Our target was a RidA family protein from Pedobacter, with this sequence, which may be just one domain: MKKISITAIAILFSIASYAQNLNDKPFSAFREAGGLIFLSGQVGVPAPSFDQEVNQVFEKINTILISAGSSMDKIITVTVYLKDFGQYAKFNTLYKNYFKPPFPSRTCIGIAHLPQKASVEITVTARK

We started from a 71-residue minibinder: QDKMYPLSFGDNAMILIYEEEDEDGNPYYSAVYFGVDKNGNLVEDVIIPPRDSTEEEVYELAAEKLREALQ

Folding the sequences together gives this model.
């Protein structure tokens, strides 16, 4: 009798289920109105660390903006949701690497919970 | 030491390769991919391959899945 690898079957099943849940969303990546581009909030999980989670968020924002005919330098306002406000100083150090002065306007709020067990969620509005 | 390699995939998608170390200091790789499809939806997924997969093998798997998701 040959054993079927239960681990291999479980991994394949889990990957398929995960992909289906991520790609069945009741919201757009962005909407455009009045020369402005409004992004849905982005999370950056899974990631190996908080630093890489923040990086993934900004890479997703950049990709969406480019697909919409915009760019990071056209962001006018940023809203940041942080689960652990003890990370605020570290977040600011990471954050400034993604912008050049003058920086966008910004709101940063501490929050109890985010989707997908994320530690950070960010939305932006950009000009086209 | 965790590292991330952002790799553009056309004008509407990205593959991120993560390099992590096991307990013995040997590297292993995973990926996240995301892109905006023709309908304006974000498609995304994670690739967690066997730990002996090479960086190139992980990239090619992510690229294959991303092409399928963007069609």
């Amino acid at each position: 009798m040959k054993k079927i690898s239960i681990t291999a079957i479980a991994i394949l099943f889990s990957i398929a289920s995960y992909a289906q849940n991520l790609n069945d969303k009741p919201f757009s990546a962005f909407r455009e109105a009045g020369g402005l581009i409004f992004l849905s909030g982005q999370v950056g999980v899974p990631a190996p660390s908080f630093d890489q989670e923040v990086n993934q968020v900004f890479e997703k924002i950049n990709t969406i903006l480019i697909s919409a005919g915009s760019s990071m330098d056209k962001i006018i306002t940023v809203t940041v949701y942080l689960k652990d406000f003890g990370q605020y100083a570290k977040f600011n150090t990471l954050y400034k690497n993604y912008f050049k002065p003058p920086f966008p306007s910004r709101t940063c709020i501490g929050i109890a919970h985010l989707p997908q067990k994320a530690s950070v969620e960010i939305t932006v509005t950009a000009r086209k | 030491q965790d590292k991330m390699y952002p790799l553009s995939f056309g004008d509407n998608a990205m593959i991120l390769i993560y390099e992590e170390e096991d307990e013995d200091g040997n590297p292993y790789y995973s990926a996240v991919y995301f892109g905006v499809d023709k309908n304006g939806n974000l498609v995304e997924d994670v690739i967690i391959p066997p730990r002996d997969s090479t960086e190139e093998e992980v990239y090619e798997l992510a690229a294959e899945k991303l092409r399928e998701a963007l069609q």

The site centered on a target helix running from about Q52 to S67, flanked by the loop around P46 and P48 and the stretch from L22 to A29. The binder presented four strands to it, the first three lying mainly against the helix and the fourth also reaching the flanking regions.

All structures and outcomes here were computed, with each verdict coming from a predicted complex and none from an assay. A script chose two substitutions per mutant, and each mutant was compared with the template, the best design up to that point.

## Mutant 1: E44T and D45A

This variant was predicted to be far less able to bind the target. On the binder's fourth strand, E44 had formed salt bridges with target K25 and K60, while D45 only grazed A19 and L22. The mutant could not be placed reliably. Threonine is short and neutral, so lost charge pairing was a plausible cause. We kept the starting design.

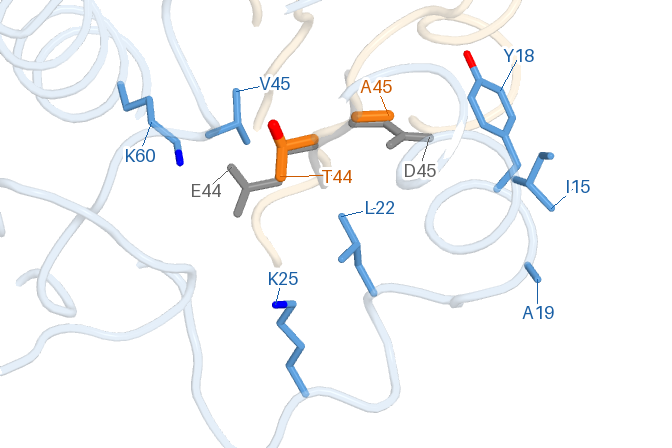
E44T and D45A near target L22, K25 and K60, with old side chains in gray, new ones in orange and target residues in blue. The close-ups each come from a single predicted structure, whose polar contacts are dashed; the text counts only contacts that most of the models share.

## Mutant 2: E20D and F34V

Against the template, the computed outcome was negative for binding. Binder E20, on the second strand, had rested against target P48, and F34, on the third, against E59, K60 and T63. Both side chains became shorter and may have fallen short of those partners, but no dependable complex emerged to show it.

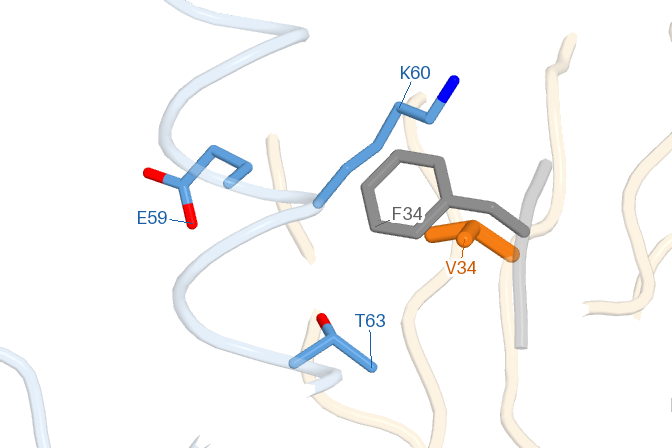
F34V beside target E59, K60 and T63.

## Mutant 3: Y18Q and F34Y

These substitutions yielded a much looser binder in the prediction, with an uncertain placement. The binder's second-strand Y18 had lain against target P48 and Q52 and hydrogen-bonded to Q56. Glutamine gave up that broad ring, while tyrosine at 34 added a hydroxyl that would need room and a partner. Either might have been costly.

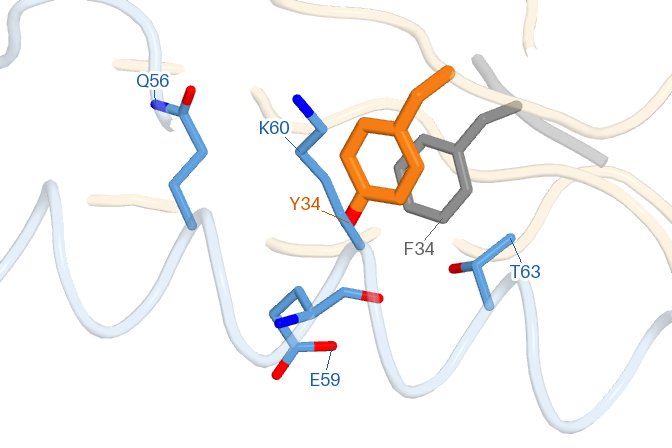
F34Y with target Q56, E59, K60 and T63.

## Mutant 4: D2W and N12S

Modeling suggested that the binder lost affinity. Both positions sat in loops. Binder W2 settled against target P48 and Q52, which the aspartate had only brushed, and position 12 remained marginal. Despite some gains elsewhere, binder Y18 lost contact with target Q52, E20 with P48, and V32 with Q56. The bulky ring may have won its place at their expense.

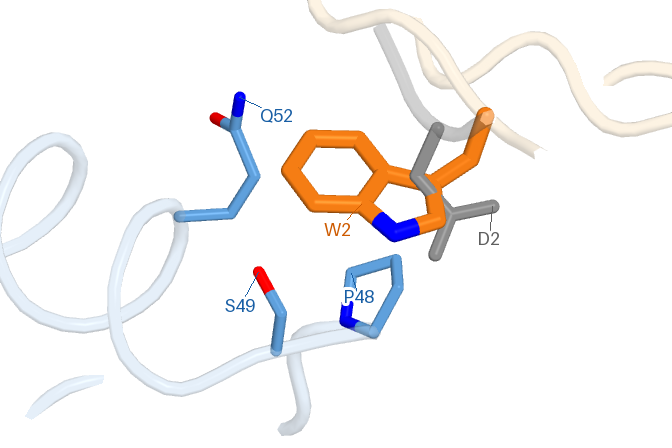
D2W near target P48, S49 and Q52.

## Mutant 5: A13H and F34H

This pair was a large predicted regression from the template. Binder A13, on the second strand, had just reached target T63, which F34 also contacted. Two polar rings there might have crowded each other or covered the helix poorly, although the modeled complex was too uncertain to tell.

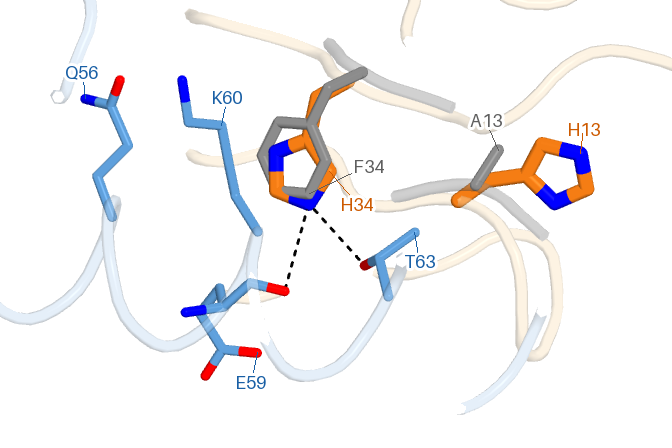
F34H and A13H with target Q56, E59, K60 and T63.

## Mutant 6: D2E and E44Y

This variant was expected to bind far less well, and it had no trustworthy position on the target. Binder position 2 stayed acidic at the fringe, near target P48 and Q52. The likelier culprit was tyrosine at 44, which could not replace the glutamate's salt bridges to target K25 and K60.

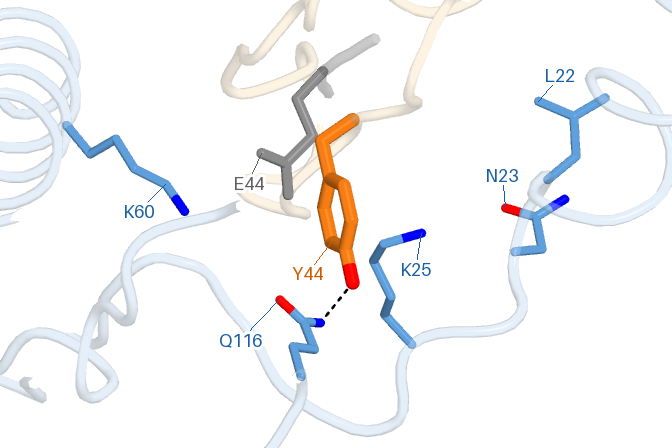
E44Y among target L22, N23, K25 and K60.

## Mutant 7: E44H and D45Y

The computed effect on binding was strongly negative. As in the first mutant, the binder's fourth strand lost both neighboring acids, and no reliable arrangement was found. With small and aromatic replacements faring alike, the missing charge beside target K25 and K60 seemed a better explanation than size.

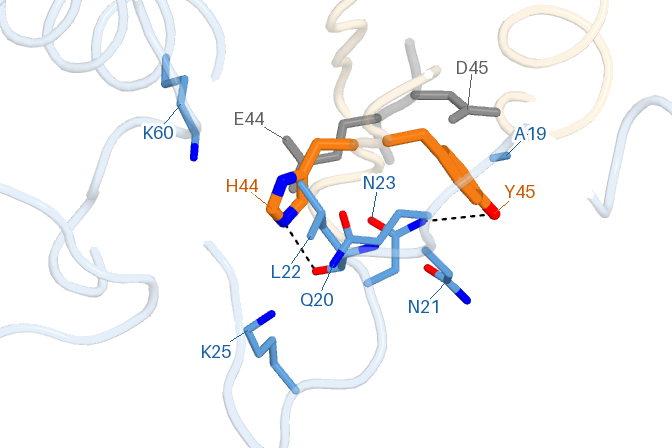
E44H and D45Y near target L22, N23, K25 and K60.

## Mutant 8: V36H and V43Q

The modeled result was a far looser binder. Binder V36, on the third strand, had nestled against target I64 and S67, and V43, on the fourth, against N23. Larger polar groups may have fitted these spots poorly, particularly beside the hydrophobic I64, but the mutant's position remained unresolved.

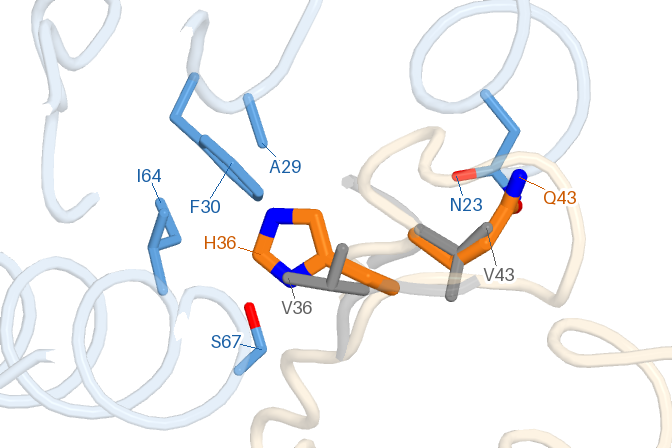
V36H and V43Q, laid onto the earlier design's pose, with target N23, I64 and S67.

## Mutant 9: P6K and Y33W

Modeling indicated a gain in affinity. On the binder's first strand, P6 had hardly reached target E59, whereas lysine lay against it and formed a salt bridge. Third-strand W33 made a faint new contact with target N23, and binder M4 picked up Q52. The charge pair was the most appealing explanation, though removing a proline could also have helped the strand. This mutant became the template.

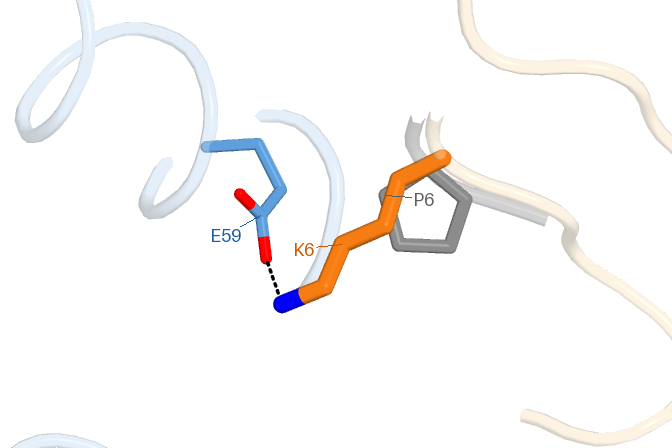
P6K beside target E59.

## Mutant 10: K6S and A13G

Here the prediction was a step back from the new template. Binder S6 hydrogen-bonded to target E59 but lost the salt bridge, and binder M14 also lost touch with E59. G13, like the alanine, scarcely met target T63. This supported a role for the lysine, although glycine might also have loosened the second strand.

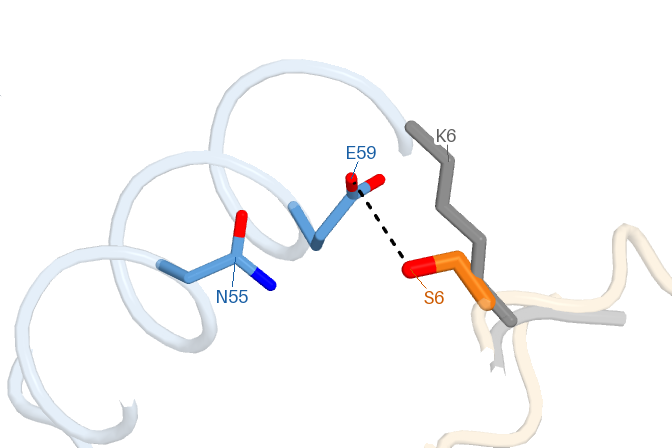
K6S with target N55 and E59.

## Mutant 11: D11M and E20M

This variant was predicted to bind about as well as the template, which we kept. In a binder loop, M11 leaned on target I66, which the aspartate had only skimmed, and M20 preserved the contact with P48. However, the binder shifted, parting its M4 from target N55 and its M14 from E59. Gains and losses perhaps canceled.

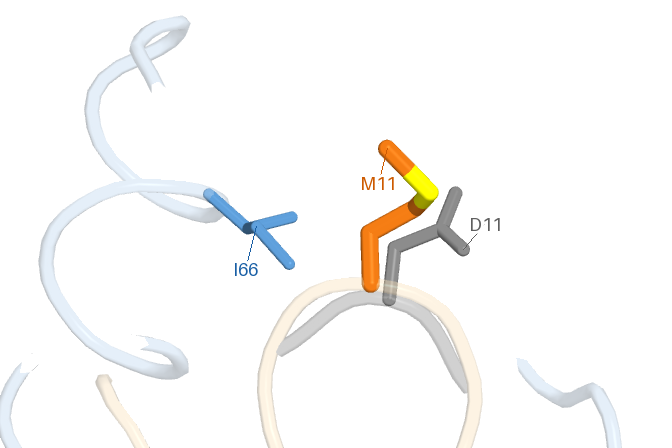
D11M beside target I66, with the old binder laid onto the new pose.

## Mutant 12: L16S and V32N

The computed outcome was sharply negative for binding. On the binder's middle strands, L16 had covered target Q56 and E59, and V32 had met P46 and Q56. Serine kept no steady contact, and asparagine only a slight one, despite new contacts elsewhere. The nonpolar side chains had probably suited the carbon portions of these target residues, even the polar ones.

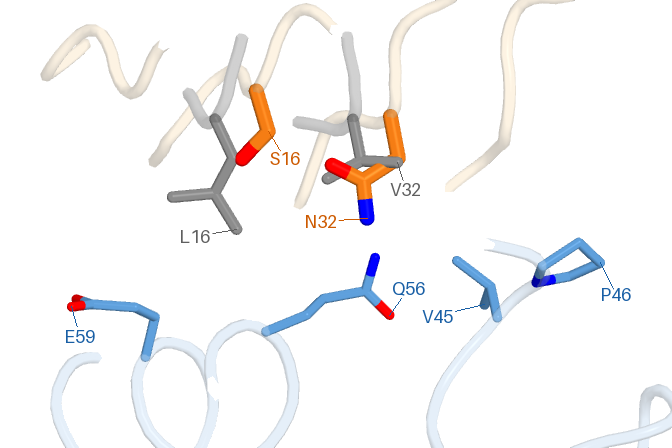
V32N and L16S with target V45, P46, Q56 and E59.

## Mutant 13: M4S and Y18M

These substitutions gave a looser predicted binder. On the binder's first strand, S4 hydrogen-bonded to target Q52 but lacked the methionine's contact with N55. Binder M18 kept target P48 while losing Q52 and the hydrogen bond to Q56. Tyrosine's combination of ring and hydroxyl seemed hard to replace, though it was never changed alone.

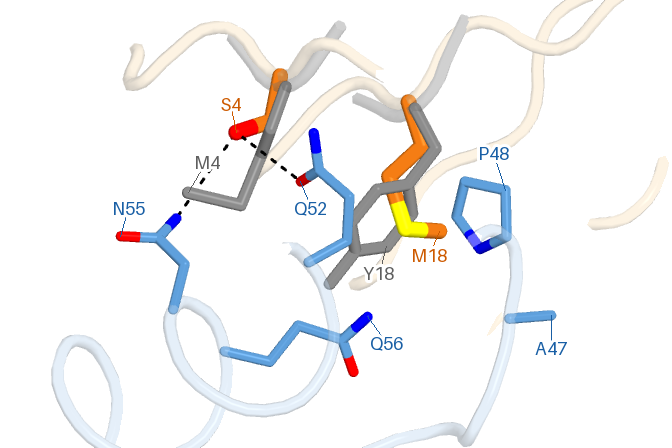
Y18M and M4S with target P48, Q52, N55 and Q56, the old binder laid onto the new pose.

## Mutant 14: V36H and V43H

The models pointed to a large loss of affinity. Binder H36 reached target A29 and hydrogen-bonded to S67 but left I64, and H43 retained little contact with N23. Binder F34 moved from target E59 toward I64. As in the eighth mutant, replacing both valines may have spoiled a close fit, and a new hydrogen bond did not compensate.

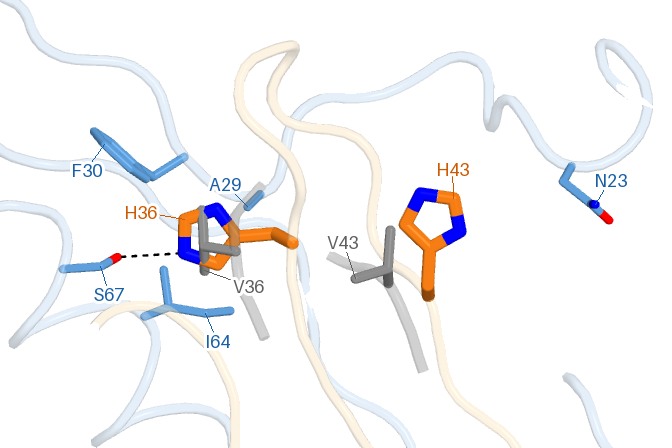
V36H and V43H with target N23, A29, I64 and S67.

## Mutant 15: L16W and D45L

This pair fell far below the template in predicted binding and gave no convincing complex. Binder D45 had no steady target contact, so suspicion fell on tryptophan, perhaps too bulky for leucine's place against target Q56 and E59. Still, every mutant that removed D45 had fared badly, so an indirect role remained possible.

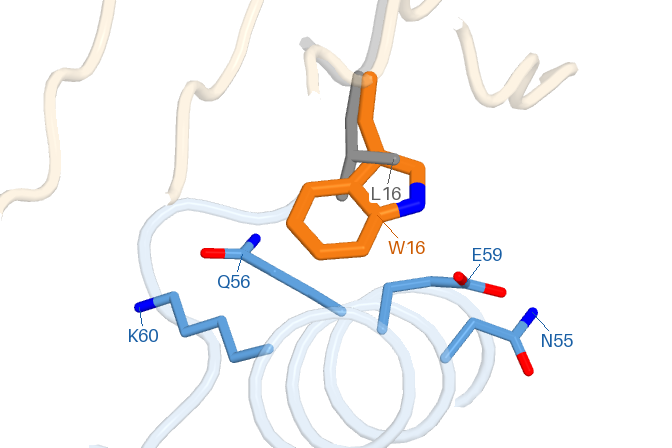
L16W, laid onto the earlier design's pose, with target N55, Q56, E59 and K60.

## Mutant 16: E20L and E44I

This variant was expected to be much less able to bind, and its placement was doubtful. Binder position 20, by target P48, had tolerated the nonpolar methionine earlier. That pointed toward isoleucine at 44, another replacement unable to pair with target K25 and K60.

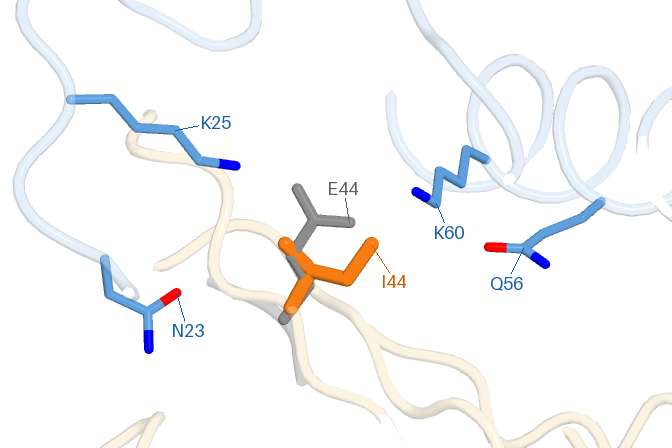
E44I, laid onto the earlier design's pose, with target N23, K25 and K60.

## Mutant 17: L7F and N41Q

The computed outcome was positive for binding. On the binder's fourth strand, N41 had only brushed target F27, S28 and A29. Glutamine, one carbon longer, hydrogen-bonded to the backbone of F27, so extra reach plausibly helped. First-strand position 7 had no steady target contact before or after, so contacts could not explain any contribution from it. We adopted this as the template.

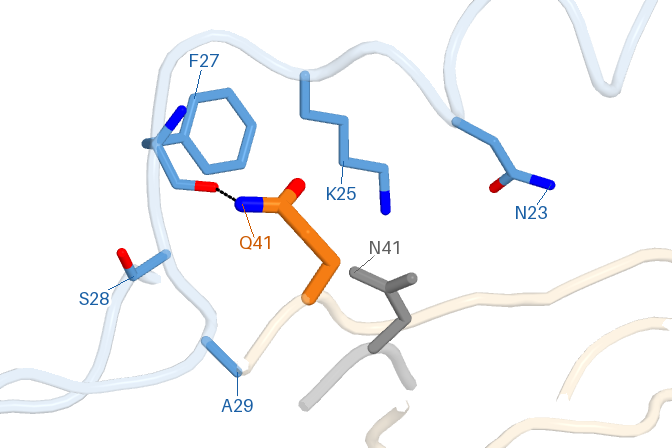
N41Q with target K25, F27, S28 and A29.

## Mutant 18: M14L and G40L

Modeling yielded a tighter binder. The binder's fourth-strand L40 preserved the glycine's backbone hydrogen bond to target A29 and added a side chain against F30. Second-strand L14 touched target E59, as methionine had. The new hydrophobic contact may have outweighed the loss of binder M4's contact with target N55 and V43's with N23. Both substitutions were kept.

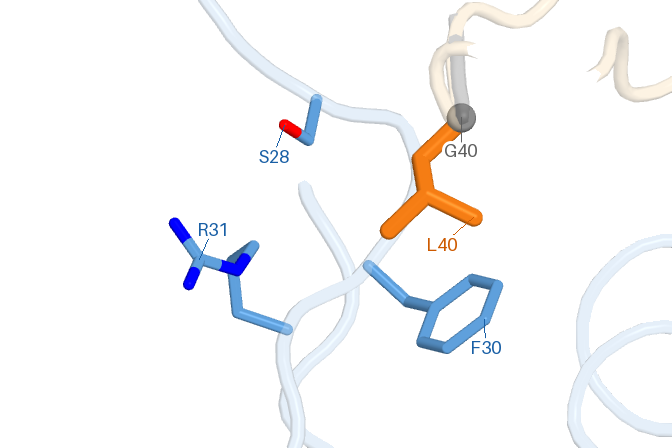
G40L with target S28, F30 and R31.

## What the predictions favored

The best design carried P6K, L7F, M14L, Y33W, G40L and N41Q. It had a confidently modeled interface and was predicted to bind far better than the starting design.

Its sequence was: QDKMYKFSFGDNALILIYEEEDEDGNPYYSAVWFGVDKNLQLVEDVIIPPRDSTEEEVYELAAEKLREALQ

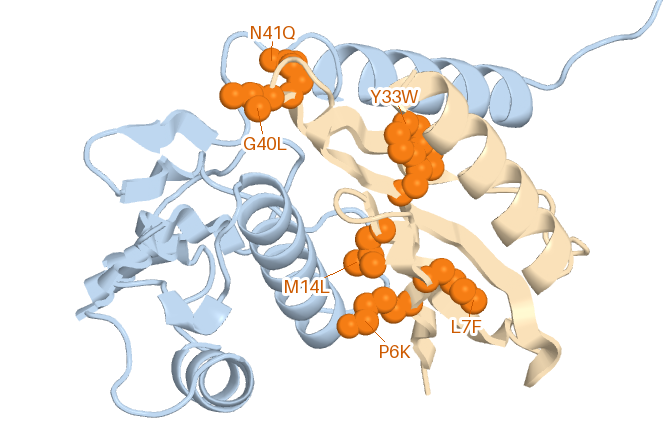
The whole final complex, with the target in pale blue, the binder in pale orange and side chains that differ from the start as orange spheres.

Because substitutions came in pairs, each position's role remained an inference. The predictions favored complementary charges: glutamate at binder position 44 for target K25 and K60, and lysine at 6 for E59. Along the target helix, they favored well-fitted nonpolar side chains at binder L16, V32, F34 and V36, with Y18 supplying a ring for target P48 and Q52 and a hydrogen bond to Q56. On the fourth strand, they favored glutamine at 41 to reach the target backbone, and leucine at 40 to meet F30 while keeping the backbone bond to A29.

The changes to avoid, on these predictions, were removing the charge at binder position 44, making the central nonpolar residues polar or much different in size, and adding bulk at the rim that cost established contacts.